# Designing a minibinder for amino-acid N-acetyltransferase

The target is amino-acid N-acetyltransferase from Burkholderiaceae.

Target sequence: MKIRAAKDDDLVGIKSLLATCDLPTEDVTTVLIPRFLVAVDDGAATVGSVCLEHLGADALLRSLAVALHLRAAGLGTSLLLAIEREARAMNYGSLWLLTASASQFFANHGYSAVERTDVPDKVRETAQFVRLCPSTAVCMRKHFA

Starting binder sequence: NPPPLDRDDRLELWFHFTQKFLERNGGRISERNQDRLEAKVDEVMREAAERGEADMAALKAELAAFVDELARQ

Computed backbone of the complex, before any changes:
């Protein structure tokens, strides 16, 4: 199993993985692909993904997905740590995310819930916030000091 | 002579050994140990570049010993 920057040829595999994880695929196009990291197995199947959507000084962490048969291997943690390293290298001040079912996982990694009334316009205007994620999703933030 | 190690090779080494550490430690890694592992990967990559060596198997062996040491703390 390897992790690497995504290539345009990964588009179909990324969208298939996201769909099996019940995550939005509607706005995943070749424009967004350079913002993805992928984990691929020995058969070249996409088994993990994570993405940073640019929000100016901050970024939206999105599309963190792991194939269901690999959930116990810590791949989600490894992908999160990898994308946070990328975010620091890109000098983002904070990462934002929306999660319906994984708030404790992100809390364990230093993310804090933000009340929807306190979420900045830049996050509120994203497709993820406006229409793609469930209204029950929790908005969370990690600040990189 | 293999080509010089690049960003993807660094990412692969970091990911592989982060996974190995997490497997030994119940899926958890402290911020200190994350920093130490990242620094060790950078050190190993830098030293290999200075020697003109690009043997991934040798680099993986060196990093495996380091992960074993971290896990014994």
């Amino acid at each position: 199993m390897k992790i690497r920057a995504a290539k345009d040829d990964d588009l179909v595999g990324i969208k298939s993985l996201l769909a099996t994880c019940d995550l939005p695929t509607e706005d995943v196009t070749t424009v967004l692909i350079p913002r993805f990291l992928v984990a691929v197995d020995d058969g070249a199947a996409t088994v993990g993904s994570v993405c940073l959507e640019h929000l100016g000084a901050d970024a939206l962490l999105r599309s963190l997905a792991v194939a269901l048969h690999l959930r116990a291997a810590g791949l989600g943690t490894s992908l999160l740590l990898a994308i946070e390293r990328e975010a620091r290298a890109m000098n983002y001040g904070s990462l934002w995310l929306l999660t319906a079912s994984a708030s404790q996982f992100f809390a364990n990694h230093g993310y804090s819930a933000v009340e929807r009334t306190d979420v900045p316009d830049k996050v509120r205007e994203t497709a993820q916030f406006v229409r793609l994620c469930p209204s029950t999703a929790v908005c969370m933030r990690k600040h990189f000091a | 002579n293999p080509p010089p190690l690049d960003r993807d090779d660094r990412l692969e080494l970091w990911f592989h050994f982060t996974q190995k550490f997490l497997e030994r430690n119940g899926g958890r890694i402290s911020e200190r140990n994350q920093d130490r592992l990242e620094a060790k990967v950078d050190e190993v990559m830098r030293e290999a570049a200075e020697r003109g060596e690009a043997d991934m198997a040798a680099l993986k062996a060196e990093l495996a010993a380091f992960v074993d040491e971290l896990a014994r703390q």

Every structure here is predicted, and every binding outcome is inferred from those models rather than measured.

## Round 1: R7N, F15H, Q19H

On the binder's first helix, Arg7 forms a salt bridge with target Glu86, Phe15 nestles among target Met1, Ile3, Leu75 and Ser78, and Gln19 hydrogen-bonds to target Ser78 and the Ala73 backbone. What do R7N, F15H and Q19H do together?

Predicted binding is weaker, and the binder has no reliable placement. Losing a charge pair and making a hydrophobic contact more polar could both hurt, but the mutations cannot be separated.

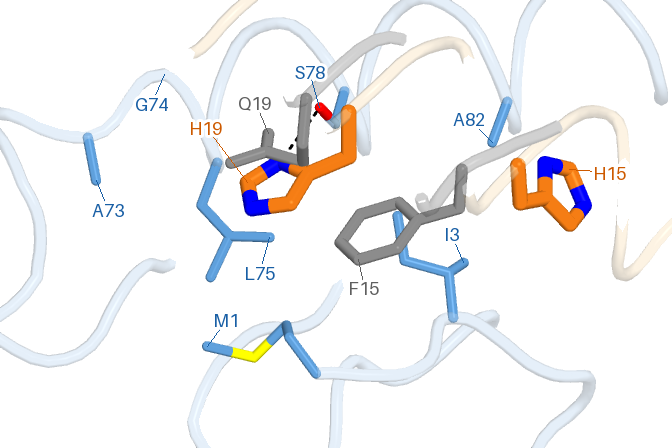
F15H and Q19H, with old side chains gray and new ones orange, near target residues in blue, including Ile3, Leu75 and Ser78. Only one of the repeated predictions is pictured each time, with dashes for its possible hydrogen bonds; the discussion ignores those that don't recur across predictions.

## Round 2: R7L, E12K, Q19S

Binder Glu12, also on the first helix, lies against target Lys2. What if E12K reverses its charge, while R7L removes the bridge to target Glu86 and Q19S shortens the side chain reaching target Ser78?

The combination weakens predicted binding. No dependable pose emerges, so repulsion between the lysines and lost polar contacts are only possible explanations.

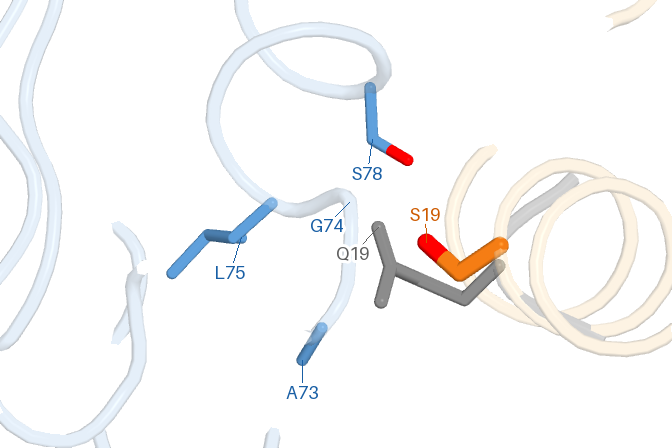
Q19S, laid onto the earlier pose, beside target Ala73, Gly74, Leu75 and Ser78.

## Round 3: Q19E

Binder Gln19 hydrogen-bonds to target Ser78 and the Ala73 backbone. How does Q19E, a similarly shaped but charged replacement, fare alone?

Predicted binding is weaker, and the docking is uncertain. Glutamate cannot donate a hydrogen bond to a backbone carbonyl, which may matter in this starting background.

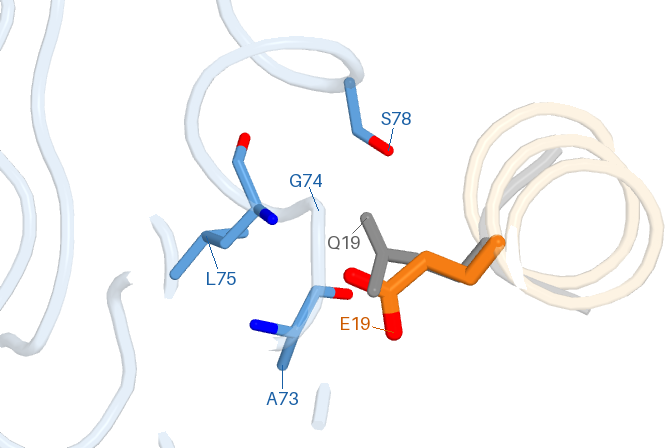
Q19E near target Ala73, Gly74, Leu75 and Ser78.

## Round 4: F15L

Binder Phe15 sits among target Met1, Ile3, Leu75 and Ser78. What happens when F15L substitutes a smaller hydrophobic side chain?

The result is weaker predicted binding, without a trustworthy pose. Leucine probably covers this patch less well than the flat ring.

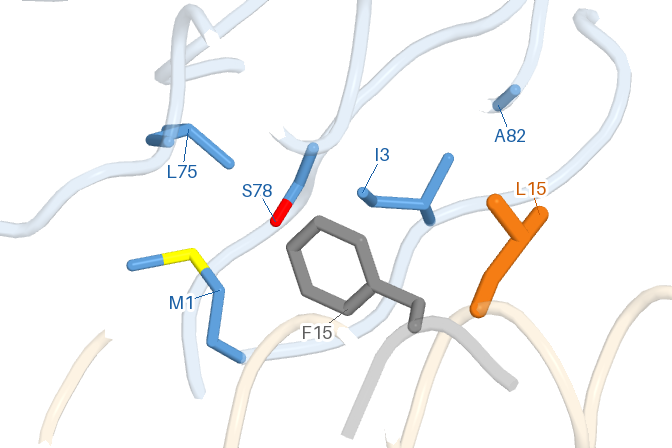
F15L among target Met1, Ile3, Leu75, Ser78 and Ala82.

## Round 5: P2E

Pro2, in the binder's opening loop, has no consistent target partner. What does adding a charge through P2E do?

Predicted binding is essentially unchanged. The glutamate finds no steady partner either, and the starting design remains the current lead.

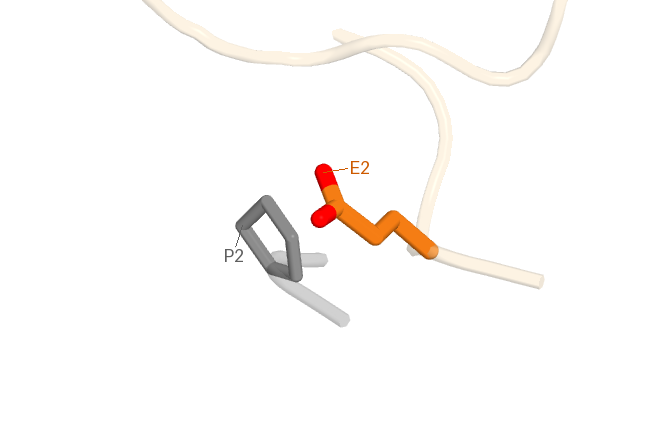
P2E, with the old binder laid onto the new pose and no target residue close enough to draw.

## Round 6: L11M, E12I

On the binder's first helix, Leu11 touches target Ile3 and Arg4, while Glu12 touches Lys2 on the same target strand. How do L11M and E12I fare?

They weaken predicted binding and leave the binder's position unresolved. Isoleucine is less suited to helices and offers no polar group, while methionine is more flexible than leucine; either might contribute.

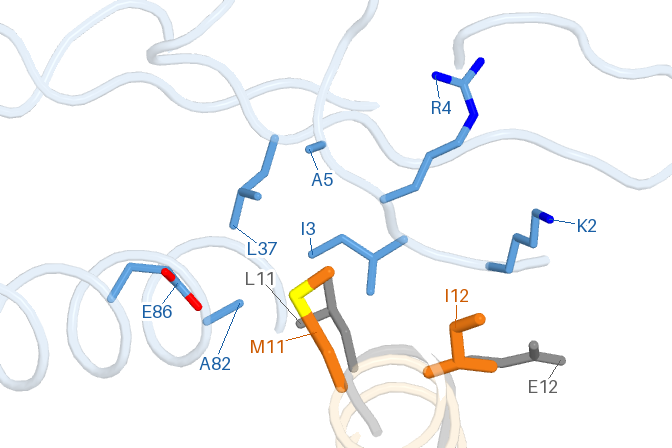
L11M and E12I near target Lys2, Ile3, Arg4 and Leu37.

## Round 7: E12Q

Binder Glu12 rests against target Lys2. What follows when E12Q turns its carboxylate into a neutral amide?

Predicted binding is far stronger, and this design becomes the current lead. Binder Gln12 packs against target Ile3 and hydrogen-bonds to its backbone, although binder Gln19 loses its packing against target Ser78. An amide can both donate and accept hydrogen bonds, which likely suits an exposed strand backbone.

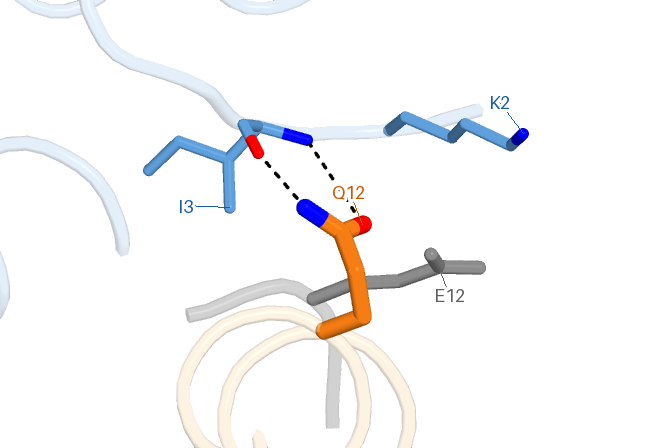
E12Q beside target Lys2 and Ile3.

## Round 8: L11I, W14F

In the current lead, Leu11 touches target Ile3, and Trp14, a helical turn away, covers target Ser78, Leu81 and Ala82. What comes of pairing L11I with W14F?

The pair gives weaker predicted binding. The binder shifts, with Ile11 meeting target Ile3, Leu37 and Glu86, and Phe14 meeting target Leu81, Ala82 and Arg85. Binder Glu38 switches its salt bridge from target Arg85 to Arg88. These contacts do not obviously explain the decline.

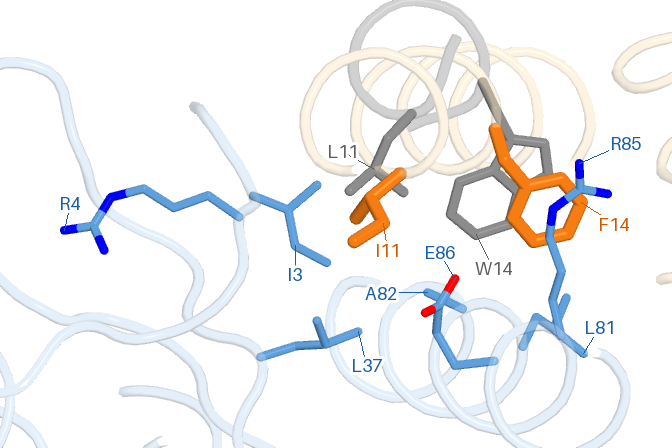
L11I and W14F near target Ile3, Leu37, Leu81, Ala82 and Arg85.

## Round 9: L11I

Binder Leu11 contacts target Ile3. What does L11I do alone, with binder Trp14 retained?

Predicted binding is far weaker. In a shifted pose, binder Ile11 reaches target Ile3, Leu37 and Glu86, while binder Trp14 leaves target Ser78 and picks up Arg85. Isoleucine branches close to the backbone and may fit poorly alongside the bulky tryptophan, consistent with the milder loss when W14F accompanies it.

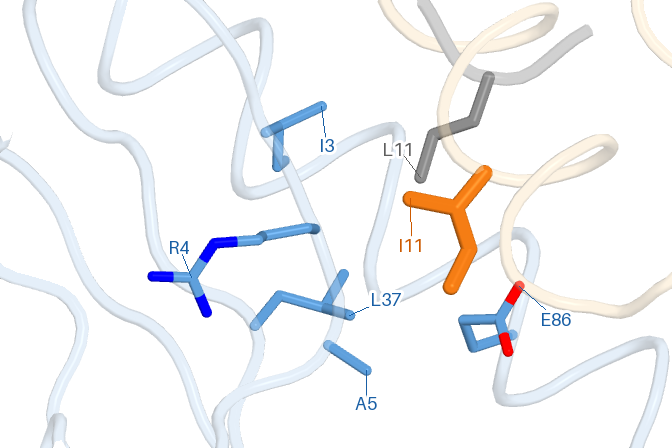
L11I near target Ile3, Arg4, Ala5, Leu37 and Glu86.

## Round 10: N1Q, R10F, W14F

The binder's terminal Asn1 has no steady contact, its first-helix Arg10 lies near the like charge of target Arg85, and its Trp14 covers target Ser78, Leu81 and Ala82. How do N1Q, R10F and W14F fare?

Together they make predicted binding weaker. Binder Gln1 stays free, Phe10 leans on target Arg85, and binder Phe14 keeps only target Leu81. The reduced coverage may outweigh any relief of repulsion, though no mutation is isolated.

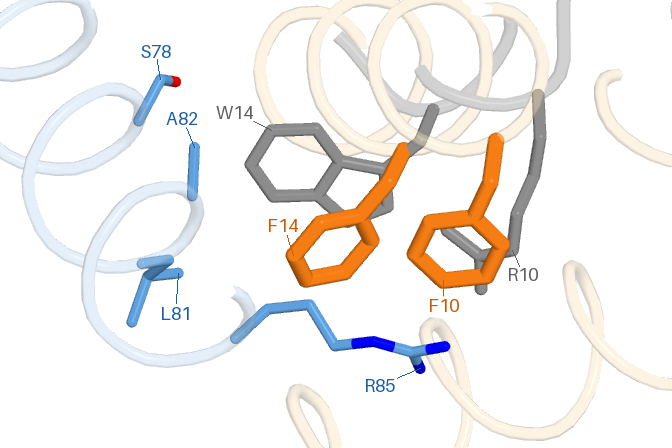
R10F and W14F beside target Ser78, Leu81, Ala82 and Arg85.

## Round 11: R28K

Arg28, in the loop after the binder's first helix, makes no lasting target contact. What is the effect of R28K?

Predicted binding stays about level, so the mutation is not kept. Lysine preserves the charge and is similarly unengaged.

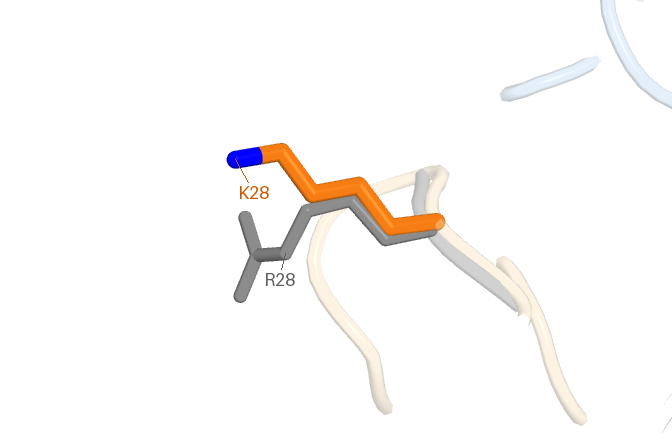
R28K, with no target residue near enough to show.

## Round 12: W14F, E53T

Binder Trp14 covers target Ser78, Leu81 and Ala82, whereas Glu53, in a binder loop, has no regular partner. What do W14F and E53T yield?

Predicted binding is stronger, and both join E12Q in the current lead. Binder Phe14 settles against target Leu81, Ala82 and Arg85, while binder Thr53 remains free. The pose shifts: binder Asp8 hydrogen-bonds to the target Ala5 backbone, and binder Leu11 trades target Ile3 for Arg4 and Leu37. The smaller ring plausibly permits this reseating, although E53T may contribute.

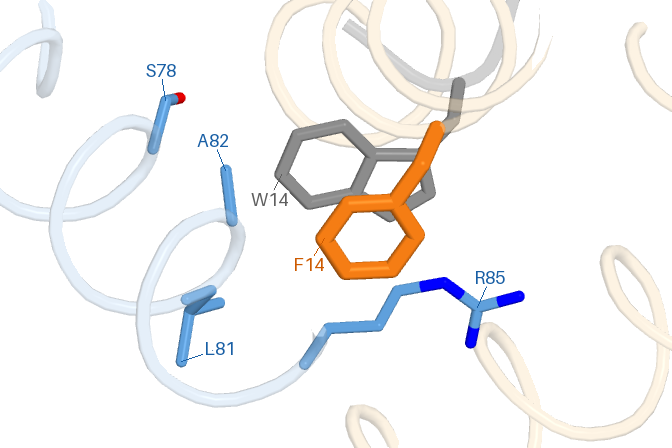
W14F against target Ser78, Leu81, Ala82 and Arg85.

## Round 13: D42L

Asp42, on the binder's second helix, forms a salt bridge with target Arg85. What happens when D42L makes it hydrophobic?

This weakens predicted binding. Binder Leu42 has no stable contact. New bridges, from binder Arg10 to target Glu86 and binder Glu31 to target Arg88, apparently do not compensate; Glu31 also approaches the like charge of target Glu84, and some first-helix packing is lost.

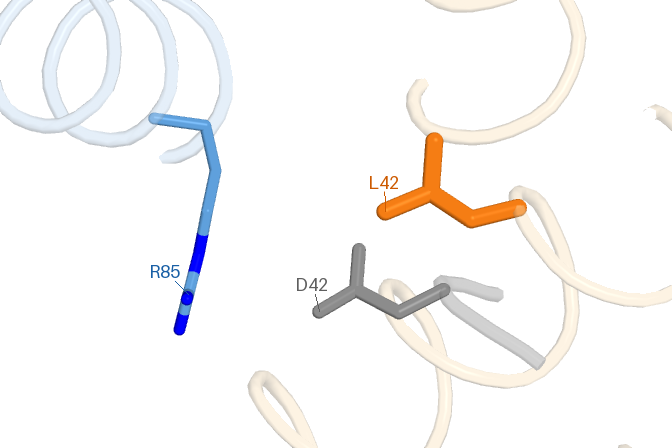
D42L beside target Arg85.

## Round 14: L11I, F17L, Q19E

Along the binder's first helix, Leu11 now touches target Arg4, Leu37 and Glu86. Binder Phe17 has no steady target contact, and binder Gln19 packs against and hydrogen-bonds to target Ser78. What do L11I, F17L and Q19E do here?

The trio strengthens predicted binding, and all three enter the current lead. Binder Ile11 contacts target Ile3 and Glu86, binder Leu17 stays off the interface, and Glu19 retains the bond to target Ser78. Binder Arg10 gains a bridge to target Glu86 and packs against Arg85 despite their like charges.

L11I and Q19E each weaken predicted binding alone in earlier designs, so context appears to matter. F17L might adjust the binder's own packing, but the contacts cannot assign credit.

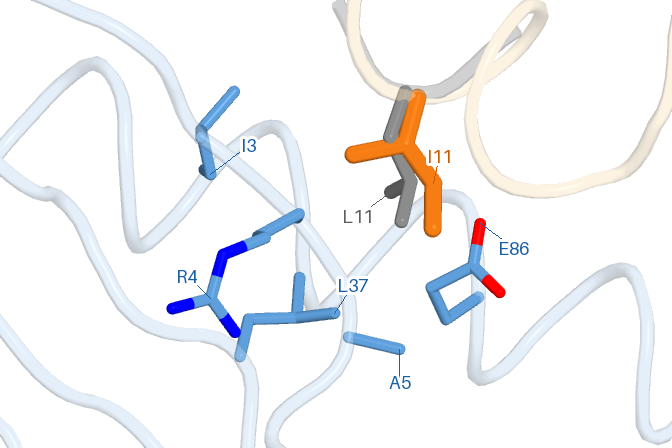
L11I among target Ile3, Arg4, Ala5, Leu37 and Glu86.

## Round 15: F15W, Q34S

Binder Phe15 contacts target Met1, Ile3, Leu75 and Ser78. On the binder's second helix, Gln34 touches target Leu81 and hydrogen-bonds to Glu84. What if F15W enlarges one and Q34S shortens the other?

Much weaker predicted binding follows. Binder Trp15 adds contact with target Lys2 and a bond to the Met1 backbone, but binder Ser34 only grazes target Leu81. Binder Asp8 and Glu19 lose their hydrogen bonds to the target. The larger ring may disturb the helix's seating, serine may be too short, or both.

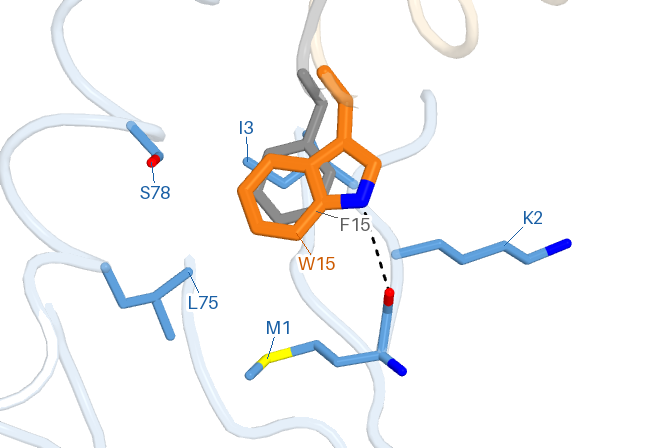
F15W among target Met1, Lys2, Ile3, Leu75 and Ser78.

## Round 16: H16D, E23K

Neither His16 nor Glu23, on the binder's first helix, consistently touches the target. How do H16D and E23K fare?

There is little change in predicted binding, and neither is kept. Binder Asp16 brushes target Met1, and binder Lys23 stays free. Contacts gained elsewhere, including a bond from binder Gln12 to the target Met1 backbone, bring no evident benefit.

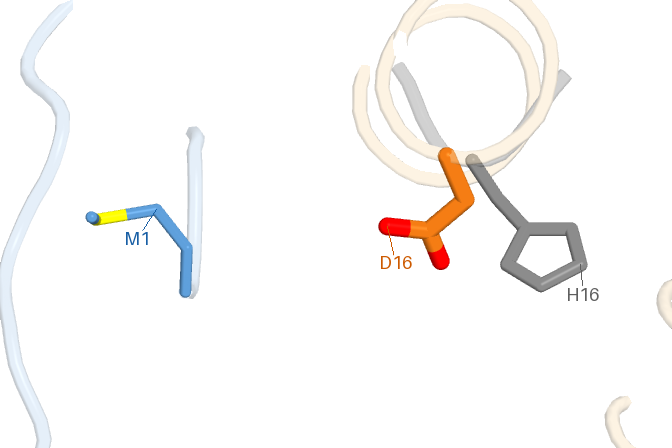
H16D near target Met1.

## Round 17: E38M

Glu38, on the binder's second helix, lies against target Arg85 and Arg88 and forms a salt bridge with the latter. What does removing its charge through E38M do?

Predicted binding becomes far weaker. Methionine still touches both arginines, suggesting that the negative charge is what matters here. Binder Arg10 also loses its packing against target Arg85.

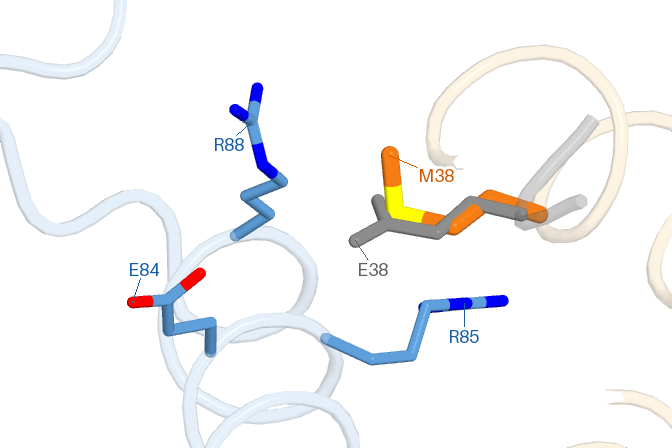
E38M beside target Glu84, Arg85 and Arg88.

## Round 18: I29F, E50A

Binder loop residue Ile29 touches target Leu81, while Glu50, on the binder's second helix, has no steady target partner. What results from I29F and E50A?

Predicted binding is weaker, so the current lead stands. Binder Phe29 still meets target Leu81 and binder Ala50 remains unengaged, leaving the loss unexplained by the contacts.

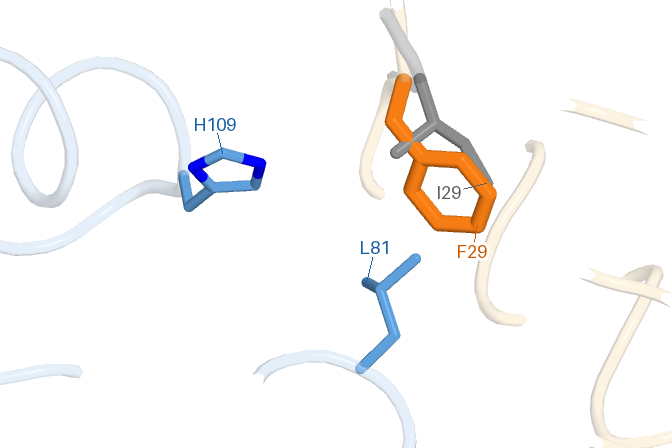
I29F near target Leu81 and His109.

## The best design and what the target favors

The best design comes from round 14 and carries L11I, E12Q, W14F, F17L, Q19E and E53T. Its interface is confidently modelled, and its predicted binding is far stronger than the starting design's.

Final binder sequence: NPPPLDRDDRIQLFFHLTEKFLERNGGRISERNQDRLEAKVDEVMREAAERGTADMAALKAELAAFVDELARQ

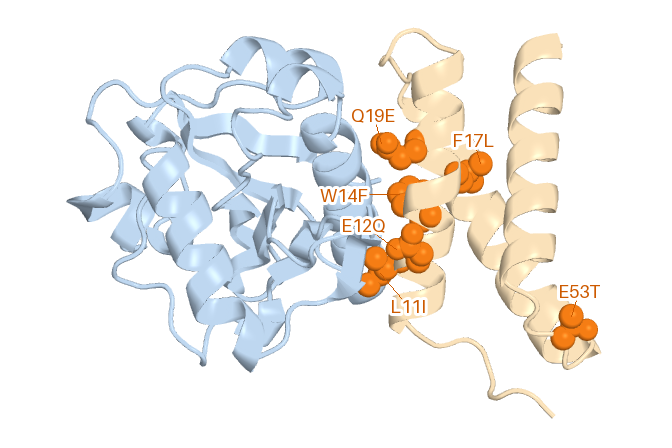
The whole final complex, with the target pale blue, the binder pale orange and side chains that differ from the start as orange spheres.

The predictions favor a first helix that hydrogen-bonds to the target's strand backbone, through binder Gln12 to target Ile3, the clearest single gain, and binder Asp8 to target Ala5. They favor phenylalanines at binder positions 14 and 15, covering the hydrophobic surface around target Ile3, Leu75, Leu81 and Ala82. Binder position 11 suits leucine or isoleucine, and position 19 a glutamine or glutamate reaching target Ser78, with both choices depending on the surrounding sequence.

Around this core, the models favor complementary charges: binder Glu38 and Asp42 opposite target Arg88 and Arg85, and binder Arg7 and Arg10 opposite target Glu86. They argue against hydrophobic replacements at binder positions 38 and 42 and against leucine at 15. Less certainly, since these mutations come in combinations, they disfavor tryptophan at 15, serine at 34 and phenylalanine at 29.